The target is a deoxynucleoside kinase domain-containing protein from an unclassified Prymnesiovirus; enzymes of this family add phosphate to deoxynucleosides. The binder is a nanobody, and both chains are numbered sequentially as shown.

Target sequence: MTTDKQPIIISFEGNIGSGKSSIFKYVEHNCDTIFSNELKICFIPEPKNVILSIVDYYDLSYQMYAYITRIYALNDAIGKNYDIIFTERSMLSDKNVFGKMARKEFASYNIDENIYYKLYTKLYAKFEPYLDNIKFIYIRTTPDACLNRINKMYNKGDYYMLYNIQNYHHFYDVWLNTTDMIEKNAVIIINGNNETNKSLFVENNFYDILMNKIVKFVSK

Starting nanobody sequence: DVQLVESGGGLVQAGGSLRVSCAASGRTFNILAMGWFRQAPGKEREFVAAIYVITNTKYYADSVKGRFTISRDSAKNTVYLQMNSLKPEDTAVYYCAAETIDEDDDDDDDDLEHYWGQGTQVTVSS

In silico complex, binder last:
């Protein structure tokens, strides 16, 4: 017998290089000490090797693999009676950020964006009932900090243009950094630049403040 | 504004145990963490232990790890420090401290404020 329990779905969002993945992993690793042991919690990581660049959007097979993988993981988790499902990005990331960037750049390359948009629309529509009450944890990191972290990972690499990082930052802000989203408690915004106030008790309290905010956000 | 009141200090023989308490009042909903410092005569105030109230995350100074346990009564906004296997070196005034966070919607950065209790004397005789 399956239950019709509706989980709270919470998506970690942020630019490439924002620290989103590190924060997602930290919460997953520490969830038993942070949340009540009575809560059943699922963590759905971002599909492995999903790279959202202009070149990647030429490869529809790759994009479809990523979206199908994300949809399958969410649909599987919804059927398992979890209280909370944390996701690392979401179909709404695809719609509001990466899909917008792709449509902008596909038009630039004379790609038929109608096929790509049509696929997004069909996939989104199937999950819209689950997405109506989704909440977001937006790791908001400046484009300069994101670029610096990306270059550090690739050891002097210039794999990401500042242009792409700036556009993703803009699309995330237009979507999530709004008074309406904040006032209806649909998003909390975390300063991902890792600037912390000096603590009496510990040398670095970034994660302690972060966890405090996340626990309060989930409970509300 | 948070007010902190310590209690439970006293005299104890080496190897013994003592429990000190810190009760918080006032604007307690903003408390991020509570903890203990101690100051022996002629020495600087030093960190002992802290607890983050929402996550129940605990931190200890190396000198007390394994001997001291910090805990919290969530209903009473009270933090306890259970001190076992006490040594003469533990003799100090024990100060409760609280760290609050201001969740101002218009500010991207969080402001931390710090509050201190009056202190309670712990004396460990040899």
């Amino acid at each position: 017998m399956t239950t019709d329990k509706q989980p709270i779905i919470i998506s970690f969002e942020g630019n490439i290089g924002s620290g989103k993945s590190s924060i997602f992993k930290y919460v997953e690793h520490n969830c038993d000490t942070i949340f009540s042991n009575e809560l059943k919690i699922c963590f759905i990581p971002e599909p492995k090797n999903v790279i959202l660049s202009i070149v990647d959007y030429y490869d529809l097979s790759y994009q479809m693999y990523a979206y199908i993988t994300r949809i399958y993981a969410l649909n599987d988790a919804i059927g398992k009676n979890y209280d909370i499902i944390f996701t690392e990005r979401s179909m709404l990331s695809d719609k509001n950020v990466f899909g917008k960037m792709a449509r902008k750049e596909f038009a630039s390359y004379n790609i038929d964006e109608n096929i790509y948009y049509k696929l997004y629309t069909k996939l989104y529509a199937k999950f819209e009932p689950y997405l109506d009450n989704i909440k977001f944890i937006y790791i908001r990191t400046t484009p300069d900090a994101c670029l610096n972290r990306i270059n550090k990972m690739y050891n002097k690499g210039d794999y990401y243009m500042l242009y792409n990082i700036q556009n993703y930052h803009h699309f995330y802000d237009v979507w999530l950094n709004t008074t309406d989203m904040i006032e209806k408690n649909a998003v909390i915004i975390i300063n991902g630049n890792n600037e912390t106030n000096k603590s009496l008790f510990v040398e670095n309290n970034f994660y302690d403040i972060l966890m405090n905010k996340i626990v309060k956000f989930v409970s509300k | 504004d948070v007010q902190l009141v310590e209690s439970g200090g006293g005299l104890v023989q080496a190897g013994g145990s003592l429990r000190v308490s810190c009760a918080a009042s006032g604007r307690t909903f903003n408390i991020l963490a509570m903890g203990w410092f101690r100051q022996a005569p002629g020495k600087e105030r030093e960190f002992v232990a802290a607890i983050y109230v929402i996550t129940n995350t605990k931190y200890y100074a190396d000198s007390v790890k394994g001997r001291f346990t910090i805990s919290r009564d969530s209903a009473k906004n009270t933090v306890y420090l259970q001190m076992n296997s006490l040594k003469p070196e533990d003799t100090a005034v024990y100060y409760c401290a609280a760290e609050t966070i201001d969740e101002d919607d218009d500010d991207d950065d969080d402001d931390l404020e710090h509050y201190w209790g009056q202190g309670t004397q712990v004396t460990v005789s040899s």

Structures and binding effects alike were computed here; nothing was measured in an experiment.

The site on the target combined a loop with neighboring helices. The loop offered S199 and the greasy residues L200, F201 and V202. The helices added I34, I209 and M211, along with the charged or polar D208, N212, K213 and K216. In the starting design, the binder's small A33, A50 and A97 and its framework residues F37 and F47 all lay against target F201. Binder E99 hydrogen-bonded to target S199 and to the backbone of L200, and binder Y59 hydrogen-bonded to target D208. The acidic CDR3 reached the target's lysines, with E103 bridging to K216 and D110 to K213. This design was the first current lead.

Trial 1 made the mutation T55W in CDR2, and it was predicted to destabilize the complex severely. T55 had rested against target I34 and M211; W55 kept both and added D208 and N212. More contact did not help, perhaps because the large indole was too bulky for a place that had held a small side chain. The current lead stayed the starting design.

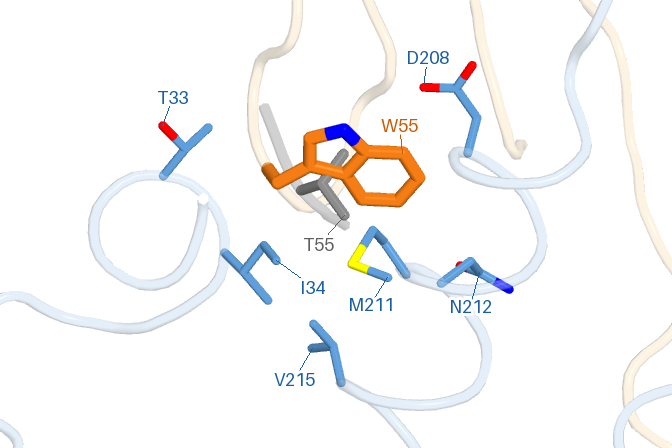
T55W beside target residues I34, D208, M211 and N212, with the old side chain in gray, the new one in orange and the target in blue. These views use one predicted model apiece and draw its polar contacts as dashes; only those that persist from model to model count as bonds in the text.

Trial 2 combined A33K in CDR1 with D110Y and L112D in CDR3, and computed binding went down. K33 formed a salt bridge with target D208 and a hydrogen bond to N205, while binder Y59 lost its own bond to D208. Y110 gave up the salt bridge to target K213 but met N191, F206 and I209. D112 traded a contact with N197 for a hydrogen bond to N205. One possible cost was placing lysine's charge beside greasy F201, but the three changes cannot be separated. None was kept.

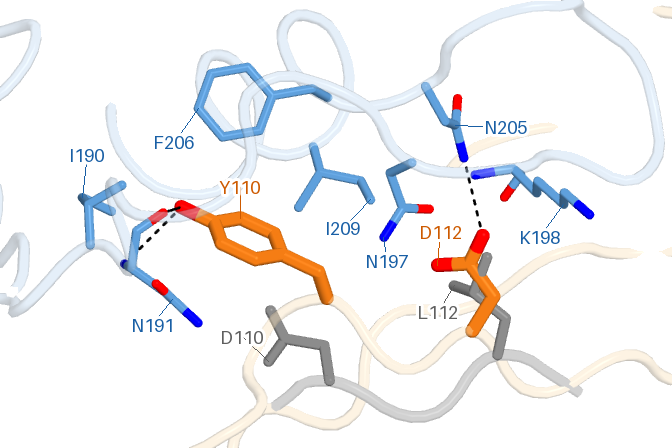
D110Y and L112D near target residues N191, N197, N205 and I209.

Trial 3 took D110 alone, as D110T, and predicted binding was essentially unchanged. The salt bridge to target K213 disappeared, but T110 kept a hydrogen bond to that lysine and touched I209. The remaining polar link may have been enough to offset the lost charge pairing. The current lead was left as it was, with D110 in place.

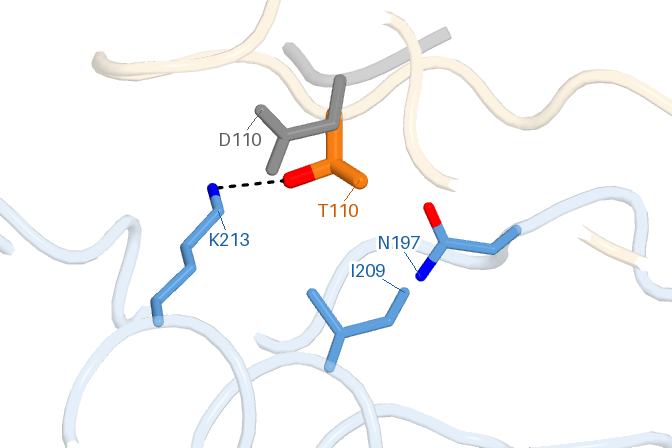
D110T beside target residues N197, I209 and K213.

Trial 4 made the mutation E99S in CDR3, which was expected to reduce affinity. E99 had hydrogen-bonded to target S199 and the backbone of L200 while lying against F201. S99 made neither bond and had only marginal contact with L200 and F201, probably because serine is too short to replace glutamate here. New contacts from binder Y52 and T55 did not make up the difference. E99 was retained.

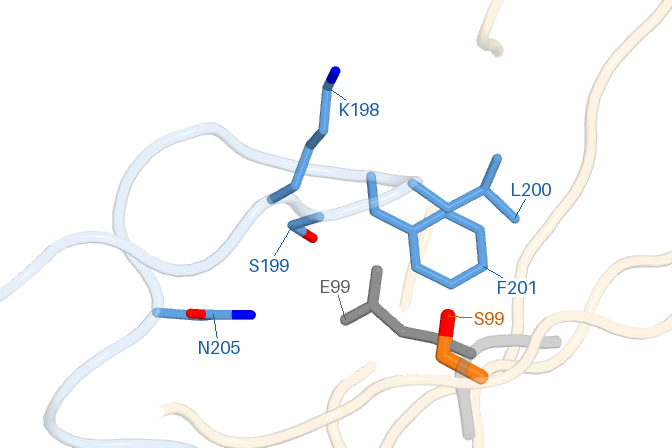
E99S beside target residues S199, L200 and F201.

Trial 5 made the mutation A97W, also in CDR3, and by the model the binder became far less likely to bind. A97 had sat against target F201. The model could not place W97 reliably, so no new contacts can be read from it; the jump in size from alanine to tryptophan is the likeliest problem. A97 stayed.

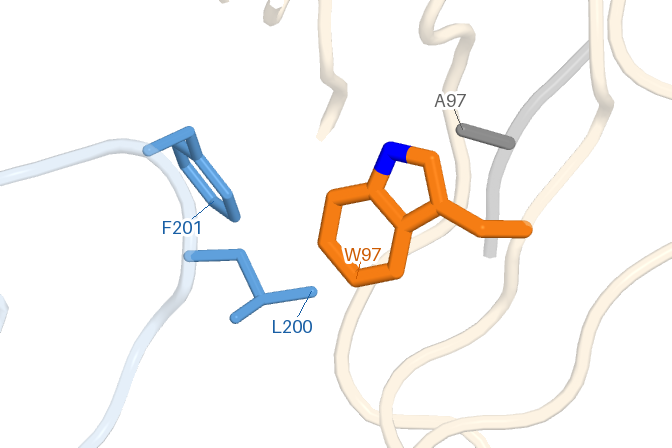
A97W near target residues L200 and F201.

Trial 6 made the mutation A50I in CDR2, and computed binding dropped steeply. I50 still touched target F201, as A50 had, but contacts elsewhere were lost: E99's bond to the L200 backbone, D110's salt bridge with K213 and W116's contact with L200. The bulkier side chain may have pushed the binder out of its earlier fit. A50 was kept.

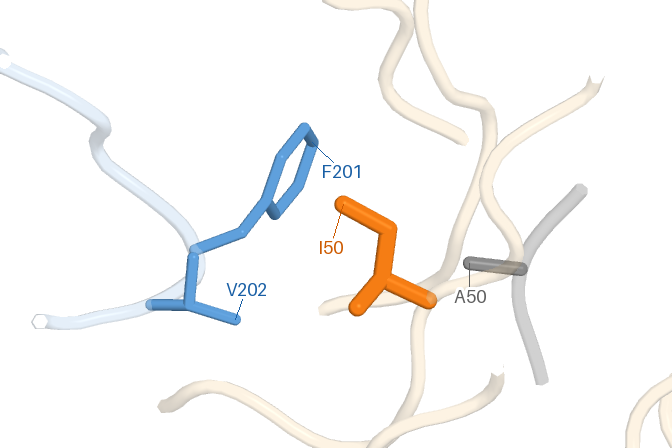
A50I beside target residues F201 and V202.

Trial 7 combined L32V in CDR1, I54V in CDR2 and D108E in CDR3, and predicted binding was improved. V32 kept target N212 and added I209. V54 kept N212 and V215 and added I34 and M211. E108, like D108 before it, had no stable contact with the target. The smaller greasy side chains may have suited this helical surface better, though the gain belongs to the set. All three mutations were carried forward in the new current lead.

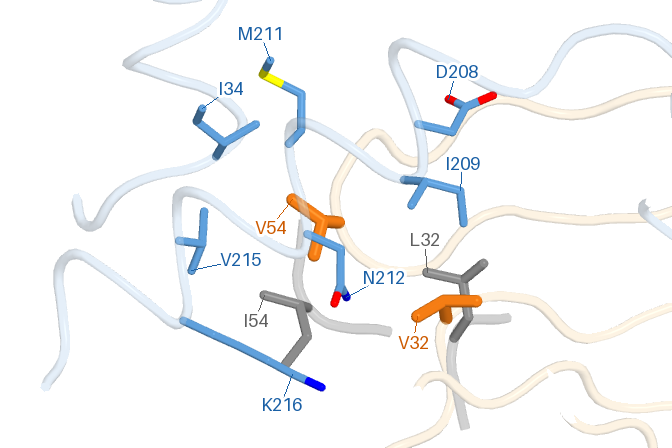
L32V and I54V near target residues I34, I209, M211 and N212.

Trial 8 made the mutation V32Q, and it was predicted to weaken the complex greatly. Q32 gained a hydrogen bond to target N212 but lost V32's contact with I209. A salt bridge between binder E103 and target K216 also appeared, without rescuing the result. A polar side chain was probably a poor substitute for a greasy one next to I209. V32 remained.

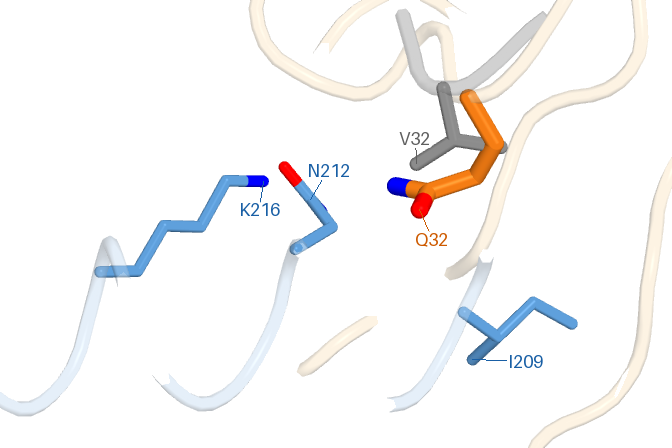
V32Q beside target residues I209 and N212.

Trial 9 combined V32L, A50L in CDR2 and I101T in CDR3, and the model made binding less likely. L32 kept target N212 but lost I209, and T101 lost I209 as well. L50 still touched F201. Reduced greasy contact with I209 may have contributed, but A50L was part of the same set, so the cause is not isolated. The current lead did not change.

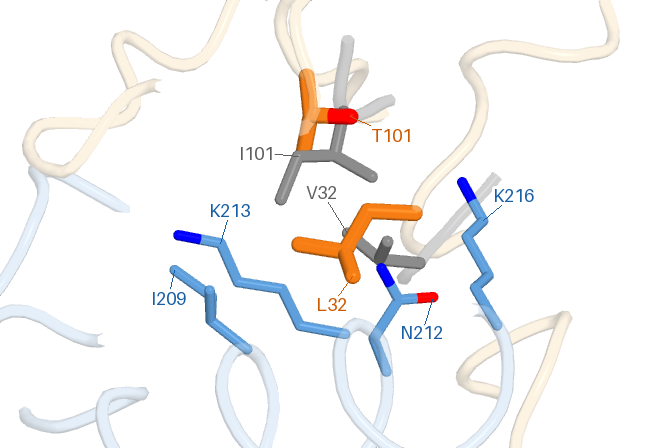
V32L and I101T near target residues I209, N212 and K216.

Trial 10 made the mutation T57N in CDR2, and it was predicted to stabilize the complex. T57 had hydrogen-bonded to target D208, and N57 did the same. The listed contacts therefore do not explain the gain, although asparagine's polarity is plainly compatible with the acidic partner. N57 joined V32, V54 and E108 in the new current lead.

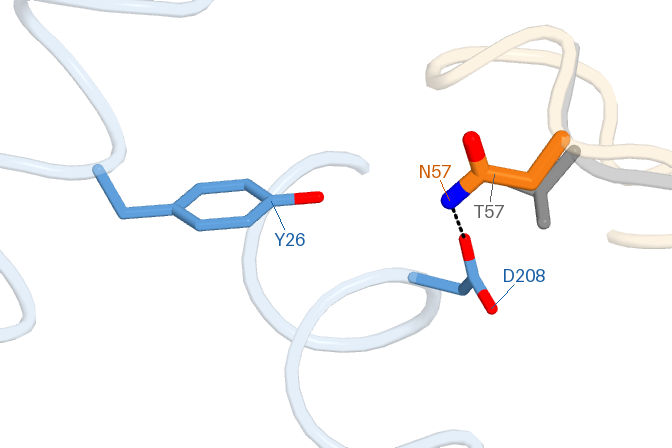
T57N beside target residues Y26 and D208.

Trial 11 combined E99H, E103Y and H114F, all in CDR3, and predicted binding was reduced. H99 still touched target S199 and F201 but lost the hydrogen bonds to S199 and the L200 backbone. Y103 gained contact with K213 and K216. F114 lost a hydrogen bond to the K198 backbone while touching L200 and F201. The loss of E99's polar links is a plausible cause, though not a proven one in a triple change. All three original residues stayed.

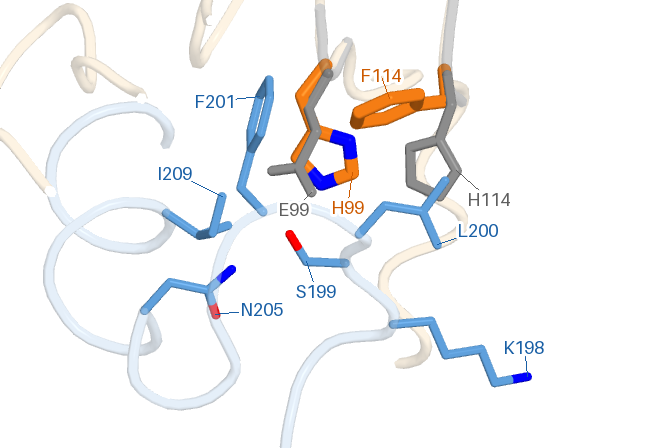
E99H and H114F near target residues K198, S199, L200 and F201.

Trial 12 combined N56R in CDR2 with D107S and H114P in CDR3, and computed binding went up. R56 settled against target T33, which N56 had scarcely reached, probably because arginine is longer. S107 came only marginally near K213. P114 kept L200 but gave up the hydrogen bond to the K198 backbone. Elsewhere, binder D106 met I182 and L112 met I209, while I101 lost I209. No single mutation can claim the gain; all three entered the new current lead.

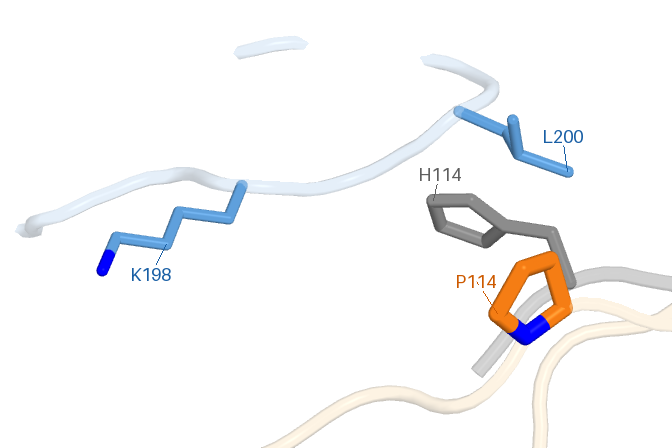
H114P beside target residues K198 and L200.

Trial 13 made the mutation D102P in CDR3, and the computed effect on binding was negligible. Neither D102 nor P102 had a stable contact with the target, which fits the flat result. D102 was kept.

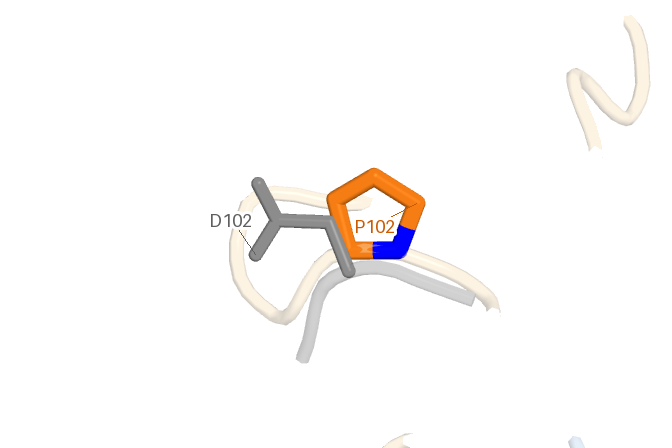
D102P, with no target residue close enough to be drawn.

Trial 14 combined A33D, Y59F and E99Q, and it was expected to reduce affinity drastically. D33 still touched target F201. F59 kept V202 but lost both contact with D208 and the hydrogen bond to it. Q99 kept its bonds to S199 and the L200 backbone but lost F201. Without its hydroxyl, F59 could not replace tyrosine's polar link, a likely contributor among three inseparable changes. The current lead was unchanged.

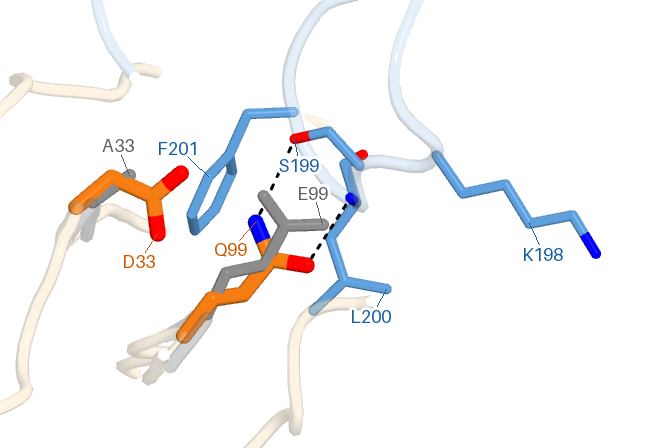
A33D and E99Q near target residues S199, L200 and F201.

The best design overall was therefore the lead from trial 12, carrying L32V, I54V, N56R, T57N, D107S, D108E and H114P. Its predicted binding was far better than the starting design's.

Final nanobody sequence: DVQLVESGGGLVQAGGSLRVSCAASGRTFNIVAMGWFRQAPGKEREFVAAIYVVTRNKYYADSVKGRFTISRDSAKNTVYLQMNSLKPEDTAVYYCAAETIDEDDDSEDDDLEPYWGQGTQVTVSS

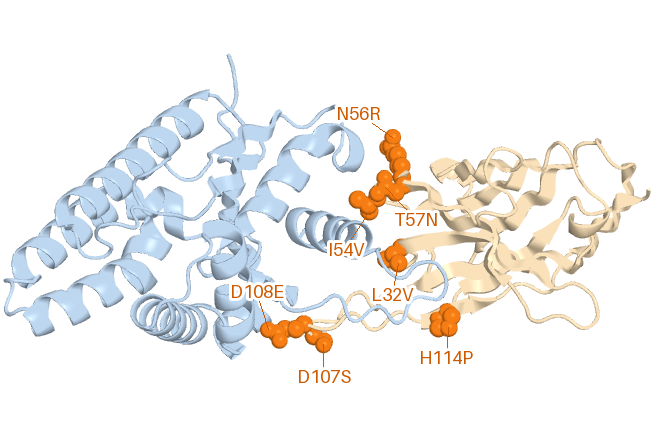
The whole final complex, with the target in pale blue, the binder in pale orange and the changed side chains as orange spheres.

For this target, the predictions favor small side chains around F201. Alanine served at binder positions 50 and 97, where A50I and A97W alone were heavily penalized; alanine at 33 also looks preferable to lysine or aspartate, though those were tested only in sets. Position 55 favored threonine over tryptophan. Near I209 and N212, position 32 favored a compact greasy residue: valine arrived in a successful set, and glutamine alone did badly.

Position 99 favored glutamate, which joins S199, the L200 backbone and F201; serine alone was worse, and histidine and glutamine fell within losing sets. Facing D208, asparagine at 57 was favored over threonine, and tyrosine at 59 appears worth keeping. Position 110 tolerated threonine, so its salt bridge to K213 seems dispensable. V54, R56 and P114 are reasonable choices, but their separate contributions remain unknown. Above all, the predictions advise against adding bulk near F201 or giving up E99's polar links, even when a change adds contacts elsewhere.